# Nanobody variants against a stress-response A/B barrel protein

The target is a stress-response A/B barrel domain-containing protein from leotiomyceta.

Target sequence: MTIHRITLFNIPKPEDVDILLDEYRTLAQEAKKNSEPYIVSVQAGRTLPDARTKGYTLAVKTTFRDMDDMNFYDHDCEAHKRLKSVAAPKRHGDVLTAYFEDVVGVAI

Starting nanobody, numbered sequentially rather than by an antibody scheme: DVQLVESGGGLVQPGGSLRLSCAASESIESIYRMAWYRQGPGEQRELVAVILSDGDEFYADSVKGRFTISRDNAKNMVYLLMSNLRPEDTAVYYCNRTAAQPWGQGTQVTVSS

Predicted starting complex, target first:
């Protein structure tokens, strides 16, 4: 069952958001499991202005084929470890992460 | 940590070529990812090219077809071959494993007549 992962960061400096966006730009291509790309898709962007955004400045959606791939991303993926090392000194506060199965499809 | 030293920059005319070098202080064979970044005058530092330990290469759209990244594990070197250079390629070029500190001094590339 496909897993969708939402990750929100508070990255106070706008230039640091651009740096992280550049890292995400190649993530789906660079990340390998058993020498093969395994991330279905990566979408990322700067949050648009809204008070309900709670100070988060960068939003990322990562899609996986199943929980095994999502768990690999969390614990074993070298590309993700590298991305976390770039993000950690730039972020303020905790990252908000939520993931879910797709039970409501959008076609109509 | 692995120290990385950039070299090979210079002044070239539009359409010219340069090869940049990145010398590593330790073996790069176990390093998963090596990349080139650049920072133009008043610009943000941007990713230019990536090479992975399995040999896969990725390029920014602005340099695809003109730049080639390569690595020589025996010499602990990463290279960026730049062809058909344009004025907008003028920047300080850096090699790094990530977009995070620390950065080397970089090597200046200037494309001008």
């Amino acid at each position: 069952m496909t897993i969708h992962r939402i990750t929100l960061f508070n990255i106070p400096k706008p230039e640091d958001v651009d740096i992280l966006l550049d890292e995400y730009r190649t993530l789906a291509q660079e990340a390998k499991k058993n020498s093969e790309p395994y991330i279905v898709s990566v979408q990322a962007g700067r949050t648009l202005p809204d008070a309900r955004t709670k100070g988060y400045t960068l939003a990322v959606k990562t899609t996986f084929r199943d929980m095994d791939d999502m768990n690999f991303y969390d614990h074993d993926c070298e590309a993700h470890k590298r991305l976390k090392s770039v993000a950690a000194p730039k972020r303020h506060g905790d990252v908000l992460t939520a993931y879910f199965e797709d039970v409501v499809g959008v076609a109509i | 940590d692995v120290q990385l030293v950039e070299s090979g920059g210079g002044l070239v005319q539009p359409g010219g070529s340069l090869r940049l070098s990145c010398a590593a202080s330790e073996s790069i064979e176990s390093i998963y990812r090596m990349a080139w970044y650049r920072q133009g005058p008043g610009e943000q530092r941007e990713l230019v090219a990536v090479i992975l330990s399995d040999g896969d290469e990725f390029y920014a759209d602005s340099v695809k077809g003109r730049f080639t990244i390569s690595r020589d594990n025996a010499k602990n070197m990463v290279y960026l071959l730049m062809s058909n250079l344009r004025p907008e390629d003028t920047a300080v070029y850096y090699c790094n494993r990530t977009a995070a500190q620390p950065w080397g001094q970089g090597t200046q590339v200037t494309v001008s007549s």

All structures and outcomes here are computed by a structural model, and remain plausible predictions that no measurement has tested.

Variant 1. The first replacements are L52Y, D56G and F58R, all in the binder's CDR2. The starting design, our parent, has no reliable placement on the target, so the old residues have no contacts to assign. In the prediction, the set appears detrimental to binding. The variant is not reliably placed either, and the parent stays.

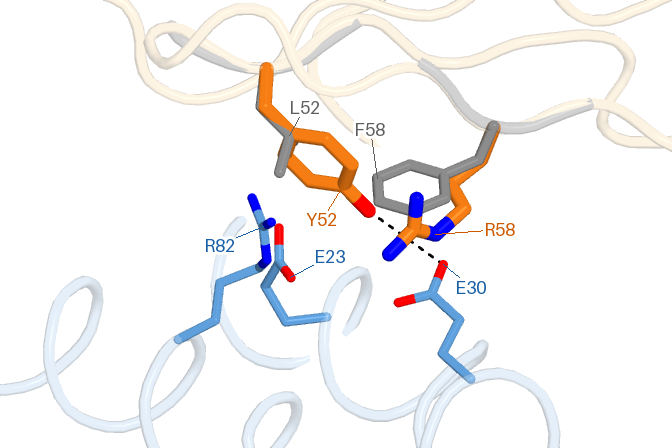
F58R and L52Y near target E23, E30 and R82, with the old binder laid onto the new pose; old side chains are gray, new ones orange and target residues blue. Dashes in these pictures mark polar contacts in a single prediction; only those that persist from model to model count as bonds in the text.

Variant 2. E29A removes a negative charge from the binder's CDR1, at a position with no known partner. In its presence, predicted binding appears unaffected. The docking remains uncertain, so losing this carboxylate alone seems to settle nothing, and the replacement is not kept.

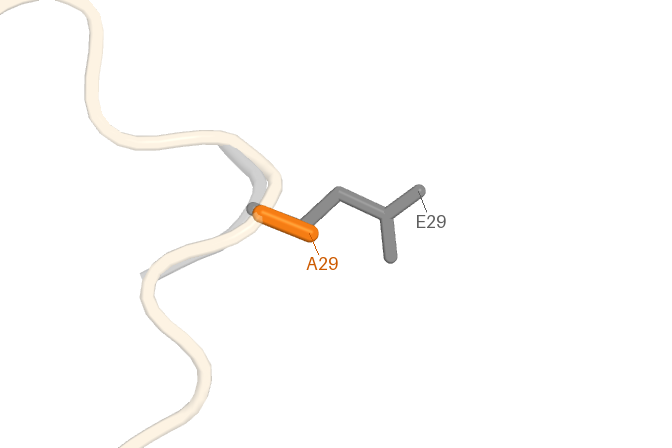
E29A, with no target residue close enough to be drawn.

Variant 3. V50H and F58Y in CDR2, with T98Y in CDR3, add two rings and a hydroxyl at binder positions without established contacts. Should they be adopted, the target is expected to be held more weakly. No trustworthy interface emerges to explain the loss, and the parent stays.

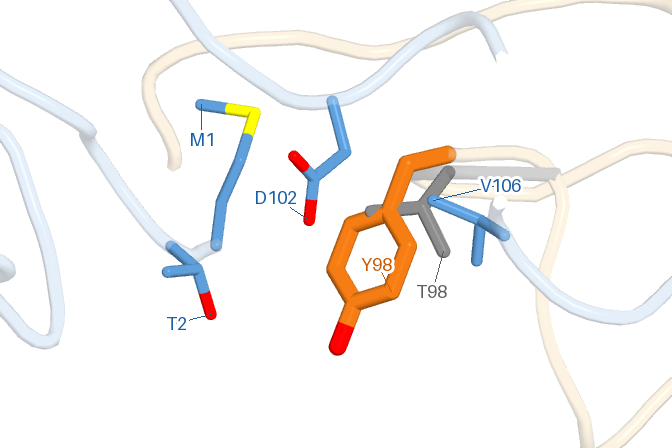
T98Y near target M1, T2, D102 and V106, with the old binder laid onto the new pose.

Variant 4. R33D reverses a charge in the binder's CDR1, and L52M puts a more flexible hydrophobic chain in CDR2; neither old residue has a defined partner. Once both are made, the binder is predicted to grip about as tightly as the parent does. With both designs poorly placed, the tie says little about either position. The pair is not kept.

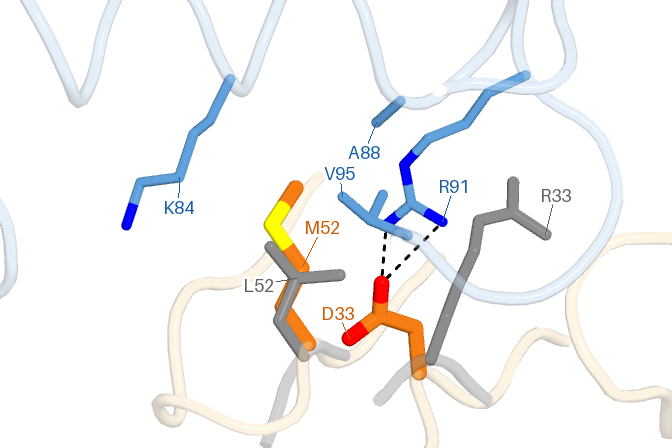
R33D and L52M near target K84, A88, R91 and V95, with the old binder laid onto the new pose.

Variant 5. R33Y and D56W exchange two charged binder residues, still without assignable contacts, for large aromatics. The pair appears detrimental to modelled binding. Aromatic rings often anchor an interface, but these find no dependable site, and both are dropped.

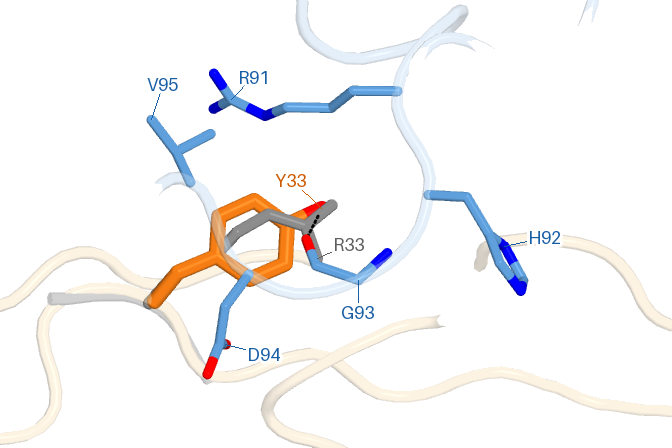
R33Y near target R91, H92, G93, D94 and V95, with the old binder laid onto the new pose.

Variant 6. R33Q keeps a long polar side chain in the binder's CDR1 but removes its charge, while F58Y adds a hydroxyl in CDR2. Neither old residue has known contacts. With these present, computed binding appears diminished. The orientation is still unresolved, so I cannot blame one over the other. The parent stays.

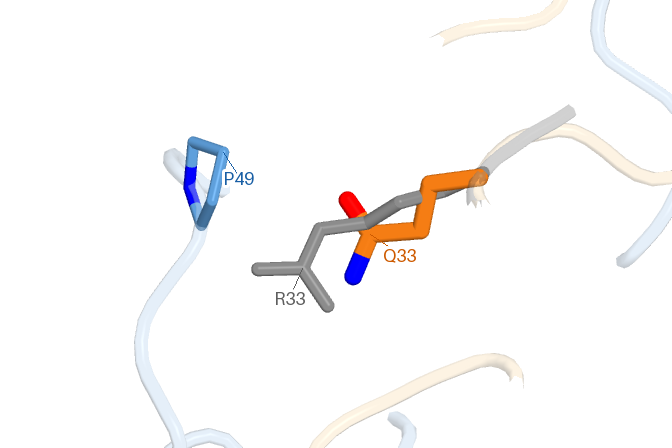
R33Q near target P49, with the old binder laid onto the new pose.

Variant 7. R33P, F58L and R97P touch all three CDRs of the unplaced parent. Should they be adopted, the model expects a weaker hold on the target. Proline restricts the backbone and lacks an amide hydrogen, so the loops may suffer, though there is no credible interface in which to check this. The set is dropped.

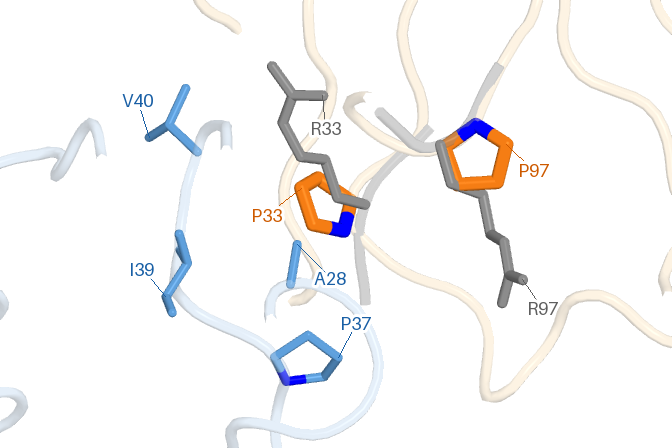
R33P and R97P near target A28, P37, I39 and V40, with the old binder laid onto the new pose.

Variant 8. R33E reverses the charge at binder position 33, while D56Y and A100F add rings to CDR2 and CDR3. The old residues again have no defined partners. With all three made, the predicted grip is looser than the parent's. The docking stays too uncertain to supply a reason, and the starting design remains the parent.

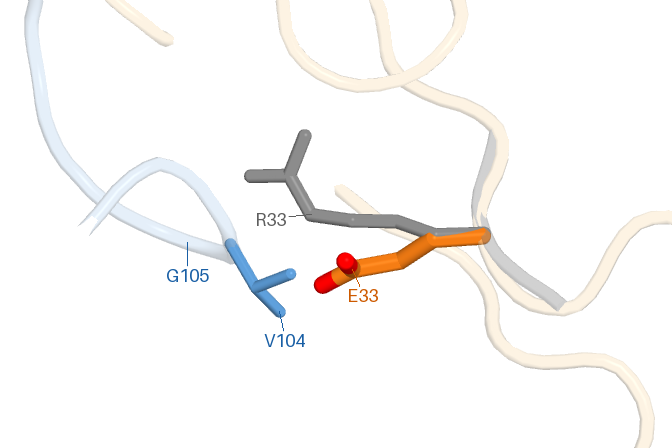
R33E near target V104 and G105, with the old binder laid onto the new pose.

Variant 9. E57T swaps a glutamate in the binder's CDR2, with no assignable contact, for a small neutral residue. It appears beneficial to predicted binding, and the variant becomes the parent. The binder now settles against the target around Q29, E30 and K32, yet T57 itself makes no consistent contact. The benefit is therefore probably indirect. The helix carrying the target's Q29 and E30 is rich in acidic residues, so shedding a negative charge may ease the approach, or threonine may better suit the local backbone.

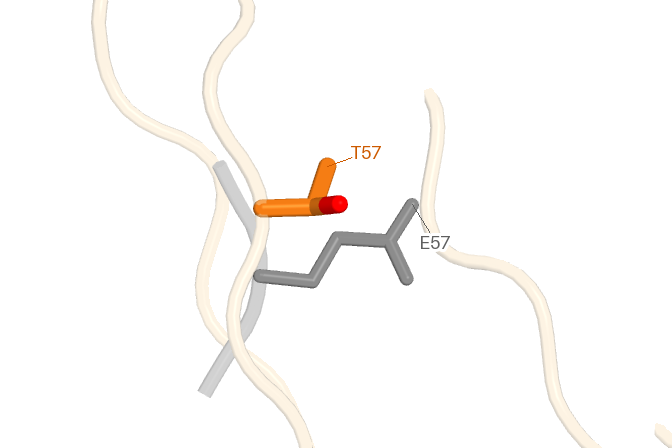
E57T, with no target residue close enough to be drawn.

Variant 10. Y32I in CDR1 comes with D56G and F58Y in CDR2. In the parent, binder Y32 hydrogen-bonds to the backbone of target E30 and rests against target E78 and A79. Binder D56 forms a salt bridge with target K32, and binder F58 lies on target Q29 and E30. In the presence of these replacements, predicted binding appears greatly enhanced, and this is the new parent.

The binder shifts on the target. Its I32 rests on target E30, G56 only grazes target Q29, and Y58 lies against target R25 and T26, hydrogen-bonding to R25. Binder Y37, L47 and V50 also come into contact with target E23, D22 and T26, respectively. My reading is that smaller side chains at 32 and 56, together with the new hydroxyl, let the binder seat more of its framework along the helix, repaying the lost salt bridge. No replacement can be credited alone; D56G and F58Y both appeared earlier in variants that fared worse, so context probably matters.

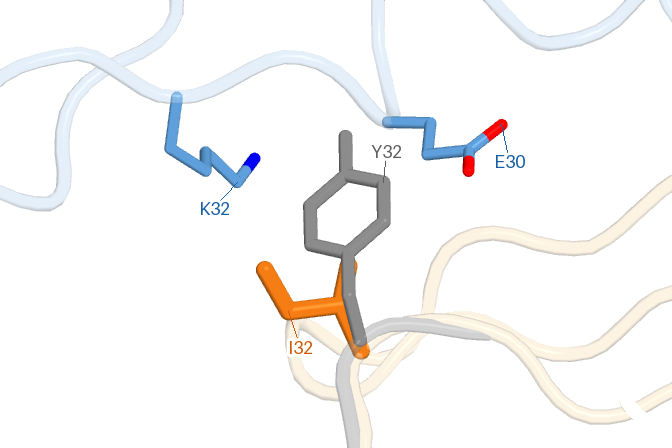
Y32I near target E30 and K32, with the old binder laid onto the new pose.

Variant 11. T98S and Q101G trim the binder's CDR3. T98 rests against target R82 and hydrogen-bonds to it, whereas Q101 has no lasting contact. Should both be adopted, the target is predicted to be held more tightly, and they are carried forward. S98 still lies against target R82, though without the hydrogen bond, and binder A100 gains a contact with target V86. A less bulky, more flexible loop may fit closer to the helix carrying those two target residues, but the replacements cannot be judged separately.

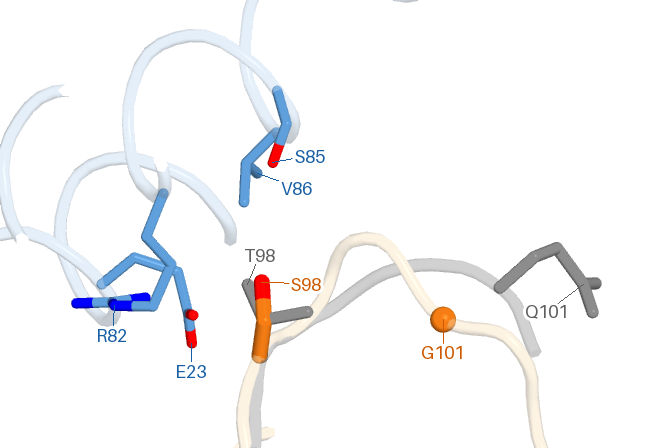
T98S and Q101G with target E23, R82, S85 and V86.

Variant 12. R33G removes the side chain from a CDR1 residue that now has clear partners. Binder R33 forms salt bridges with target E23 and E30 and lies against E30 and R82, tolerating the nearby positive charge of R82. Once R33G is made, the binder is expected to grip far more loosely than the parent does. It no longer docks reliably, and the replacement is rejected. This single change suggests that the arginine anchors the present pose by linking two glutamates about two helical turns apart. The tie in variant 4 is compatible with that, since its parent had no settled interface to lose.

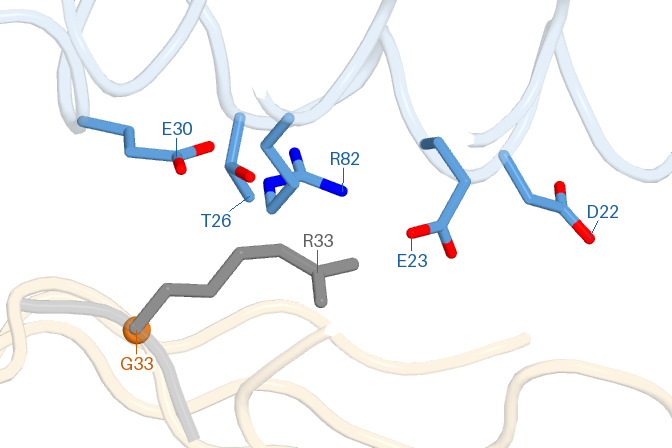
R33G near target D22, E23, T26, E30 and R82, with the variant laid onto the earlier design's pose.

Variant 13. R33Y is paired with A100L. Binder R33 bridges target E23 and E30, while binder A100, in CDR3, sits against target S85 and V86. The pair appears strongly detrimental to computed binding. The defined pose is lost, and the parent stays. Tyrosine can donate a hydrogen bond but cannot balance two carboxylates, which may be explanation enough; the effect of the larger leucine remains unknown.

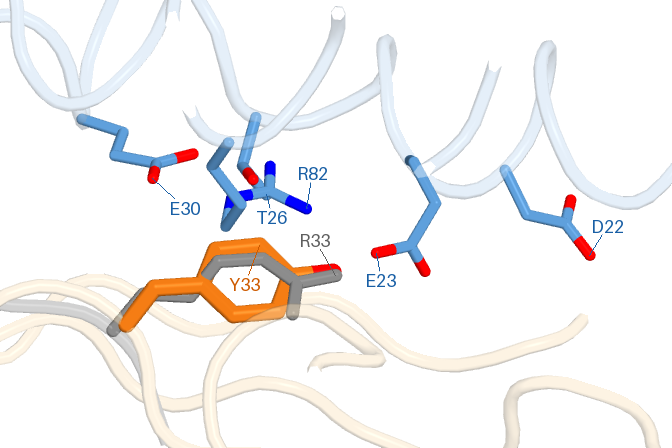
R33Y near target D22, E23, T26, E30 and R82, with the variant laid onto the earlier design's pose.

Variant 14. R33T shortens the binder's bridging residue, and A99E adds a charge to CDR3. Binder A99 hydrogen-bonds through its backbone to target E23 and nestles against E23 and V86. With these present, predicted binding appears sharply diminished, and neither is kept. The binder's placement becomes uncertain. Threonine lacks arginine's reach and charge, and a glutamate at 99 would probably be repelled by target E23, so either could contribute.

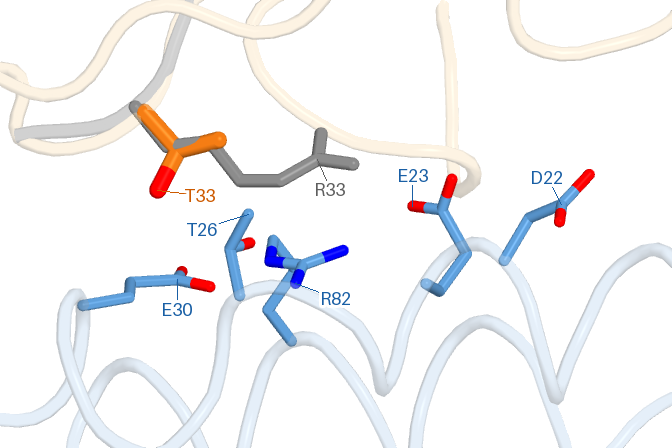
R33T near target D22, E23, T26, E30 and R82, with the variant laid onto the earlier design's pose.

Variant 15. R33W alone puts a large indole in place of the binder arginine that pairs with target E23 and E30 and lies beside R82. Should it be adopted, the model expects the target to be held far more weakly. No dependable pose survives, and the parent stays. Since glycine and tryptophan each fail on their own, the site probably needs the charge and hydrogen-bonding geometry of arginine, for which bulk is no substitute.

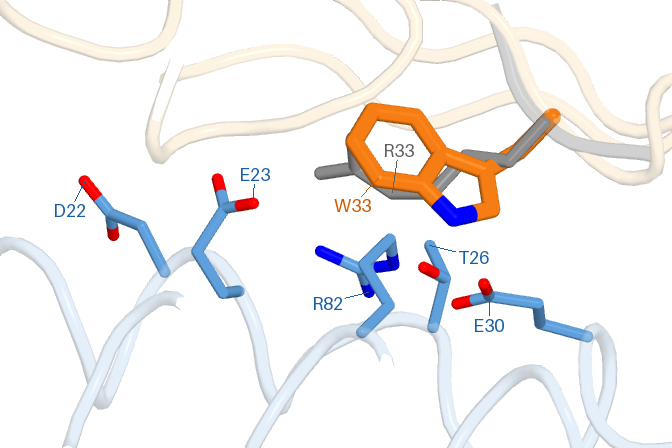
R33W near target D22, E23, T26, E30 and R82, with the variant laid onto the earlier design's pose.

Variant 16. R97F replaces a binder CDR3 arginine that only brushes target R82. Once it is made, the predicted grip is looser than the parent's, and it is not kept. F97 is just as marginal a neighbour of R82, and binder D54 even gains a hydrogen bond to target Q29, so the contacts do not explain the loss. The arginine may support the loop's shape or contribute useful overall charge.

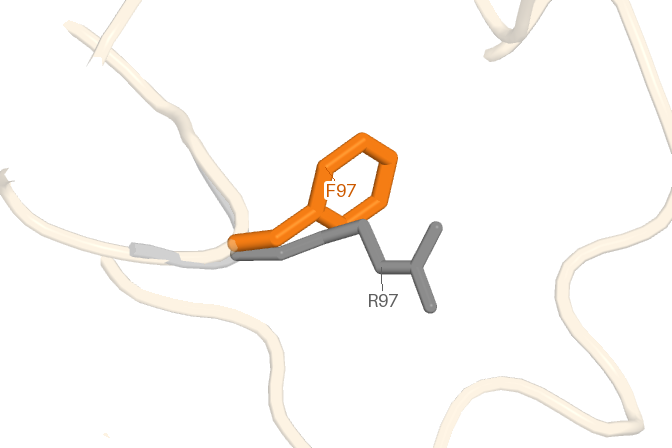
R97F, with no target residue close enough to be drawn.

Variant 17. R33D, S98D and A99L come together. In the parent, binder R33 pairs with target E23 and E30, S98 lies on target R82, and A99 contacts target E23 and V86. The set appears highly detrimental to modelled binding and is dropped. The docking is no longer reliable. Aspartate at 33 would face two like charges, and leucine may crowd the space at 99. Any attraction between binder D98 and target R82 seems insufficient to compensate.

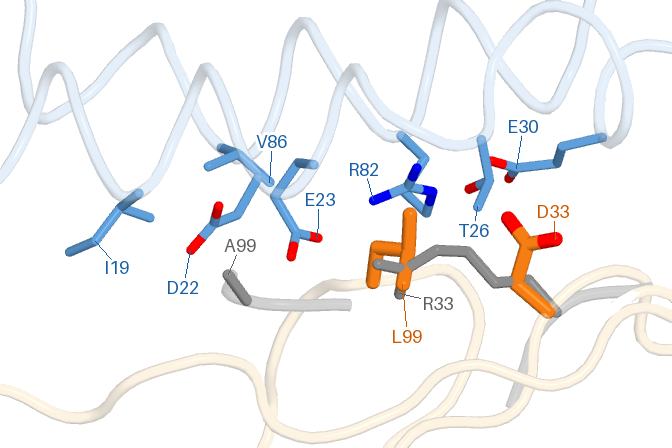
R33D and A99L near target I19, D22, E23, T26, E30, R82 and V86, with the variant laid onto the earlier design's pose.

Variant 18. D54N and Y58H alter CDR2, and R97H alters CDR3. Binder D54 forms a salt bridge with target K32, Y58 lies on target R25 and T26 with a hydrogen bond to R25, and R97 just reaches target R82. In their presence, predicted binding appears greatly diminished, and the parent stays. The pose dissolves even though binder R33 is intact, suggesting that this anchor needs support. Asparagine cannot form the salt bridge, and histidine may be too short to stand in for tyrosine, but the loss cannot be divided among the three.

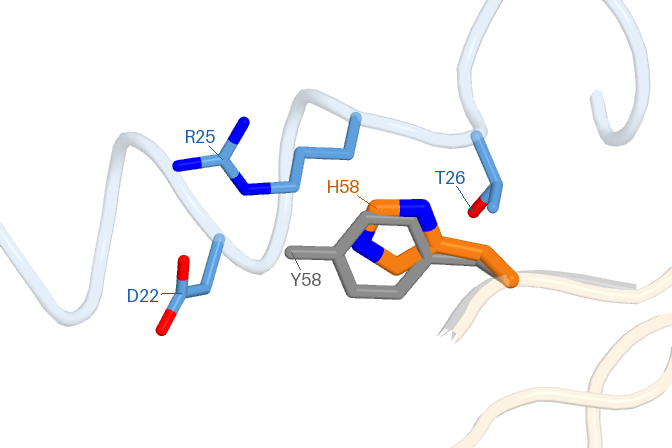
Y58H near target D22, R25 and T26, with the variant laid onto the earlier design's pose.

The best design overall is variant 11, which carries Y32I, D56G, E57T, F58Y, T98S and Q101G. It has a confidently modelled interface and is predicted to bind far better than the starting nanobody.

Final sequence: DVQLVESGGGLVQPGGSLRLSCAASESIESIIRMAWYRQGPGEQRELVAVILSDGGTYYADSVKGRFTISRDNAKNMVYLLMSNLRPEDTAVYYCNRSAAGPWGQGTQVTVSS

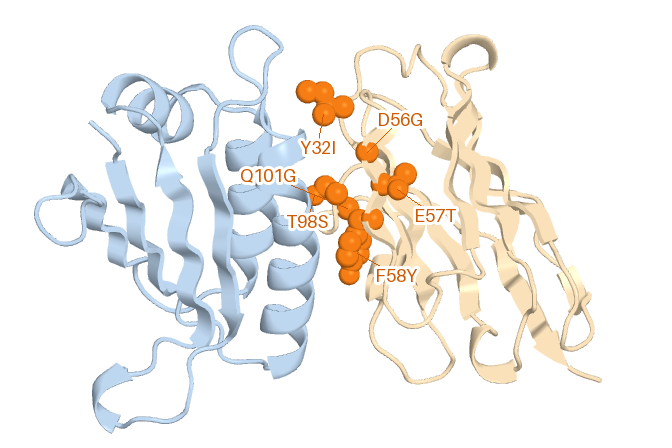
The whole final complex, with the target in pale blue, the binder in pale orange and the side chains that differ from the start as orange spheres.

The predictions favor a binder that lies along the target's acidic helix, from D22 to E30, and reaches across to R82, S85 and V86. The clearest preference is for arginine at binder position 33, bridging target E23 and E30. Around it, the modelled interface uses tyrosines at binder 37 and 58 to hydrogen-bond to target E23 and R25, and an aspartate at 54 to pair with K32 in a target loop. Aliphatic side chains cover the helix: binder L47 on target D22, V50 on T26, L52 on Q29 and E30, and I32 on E30. Framework Q44 extends the contact to target E15. These supporting roles rest mostly on the structure and on combined replacements, so they are less certain.

In CDR3, the predictions favor small residues, with binder S98, A99 and A100 fitting against target R82, E23, S85 and V86, and glycine following at 101. They also favor threonine over glutamate at binder 57 and arginine over phenylalanine at 97, although neither position makes much contact. They argue most strongly against giving up R33 in this pose, and against changing D54, Y58 and R97 together. Bulky or acidic residues at binder 98 to 100 look unpromising too, with the caveat that in this pose they are only ever tried alongside the loss of R33.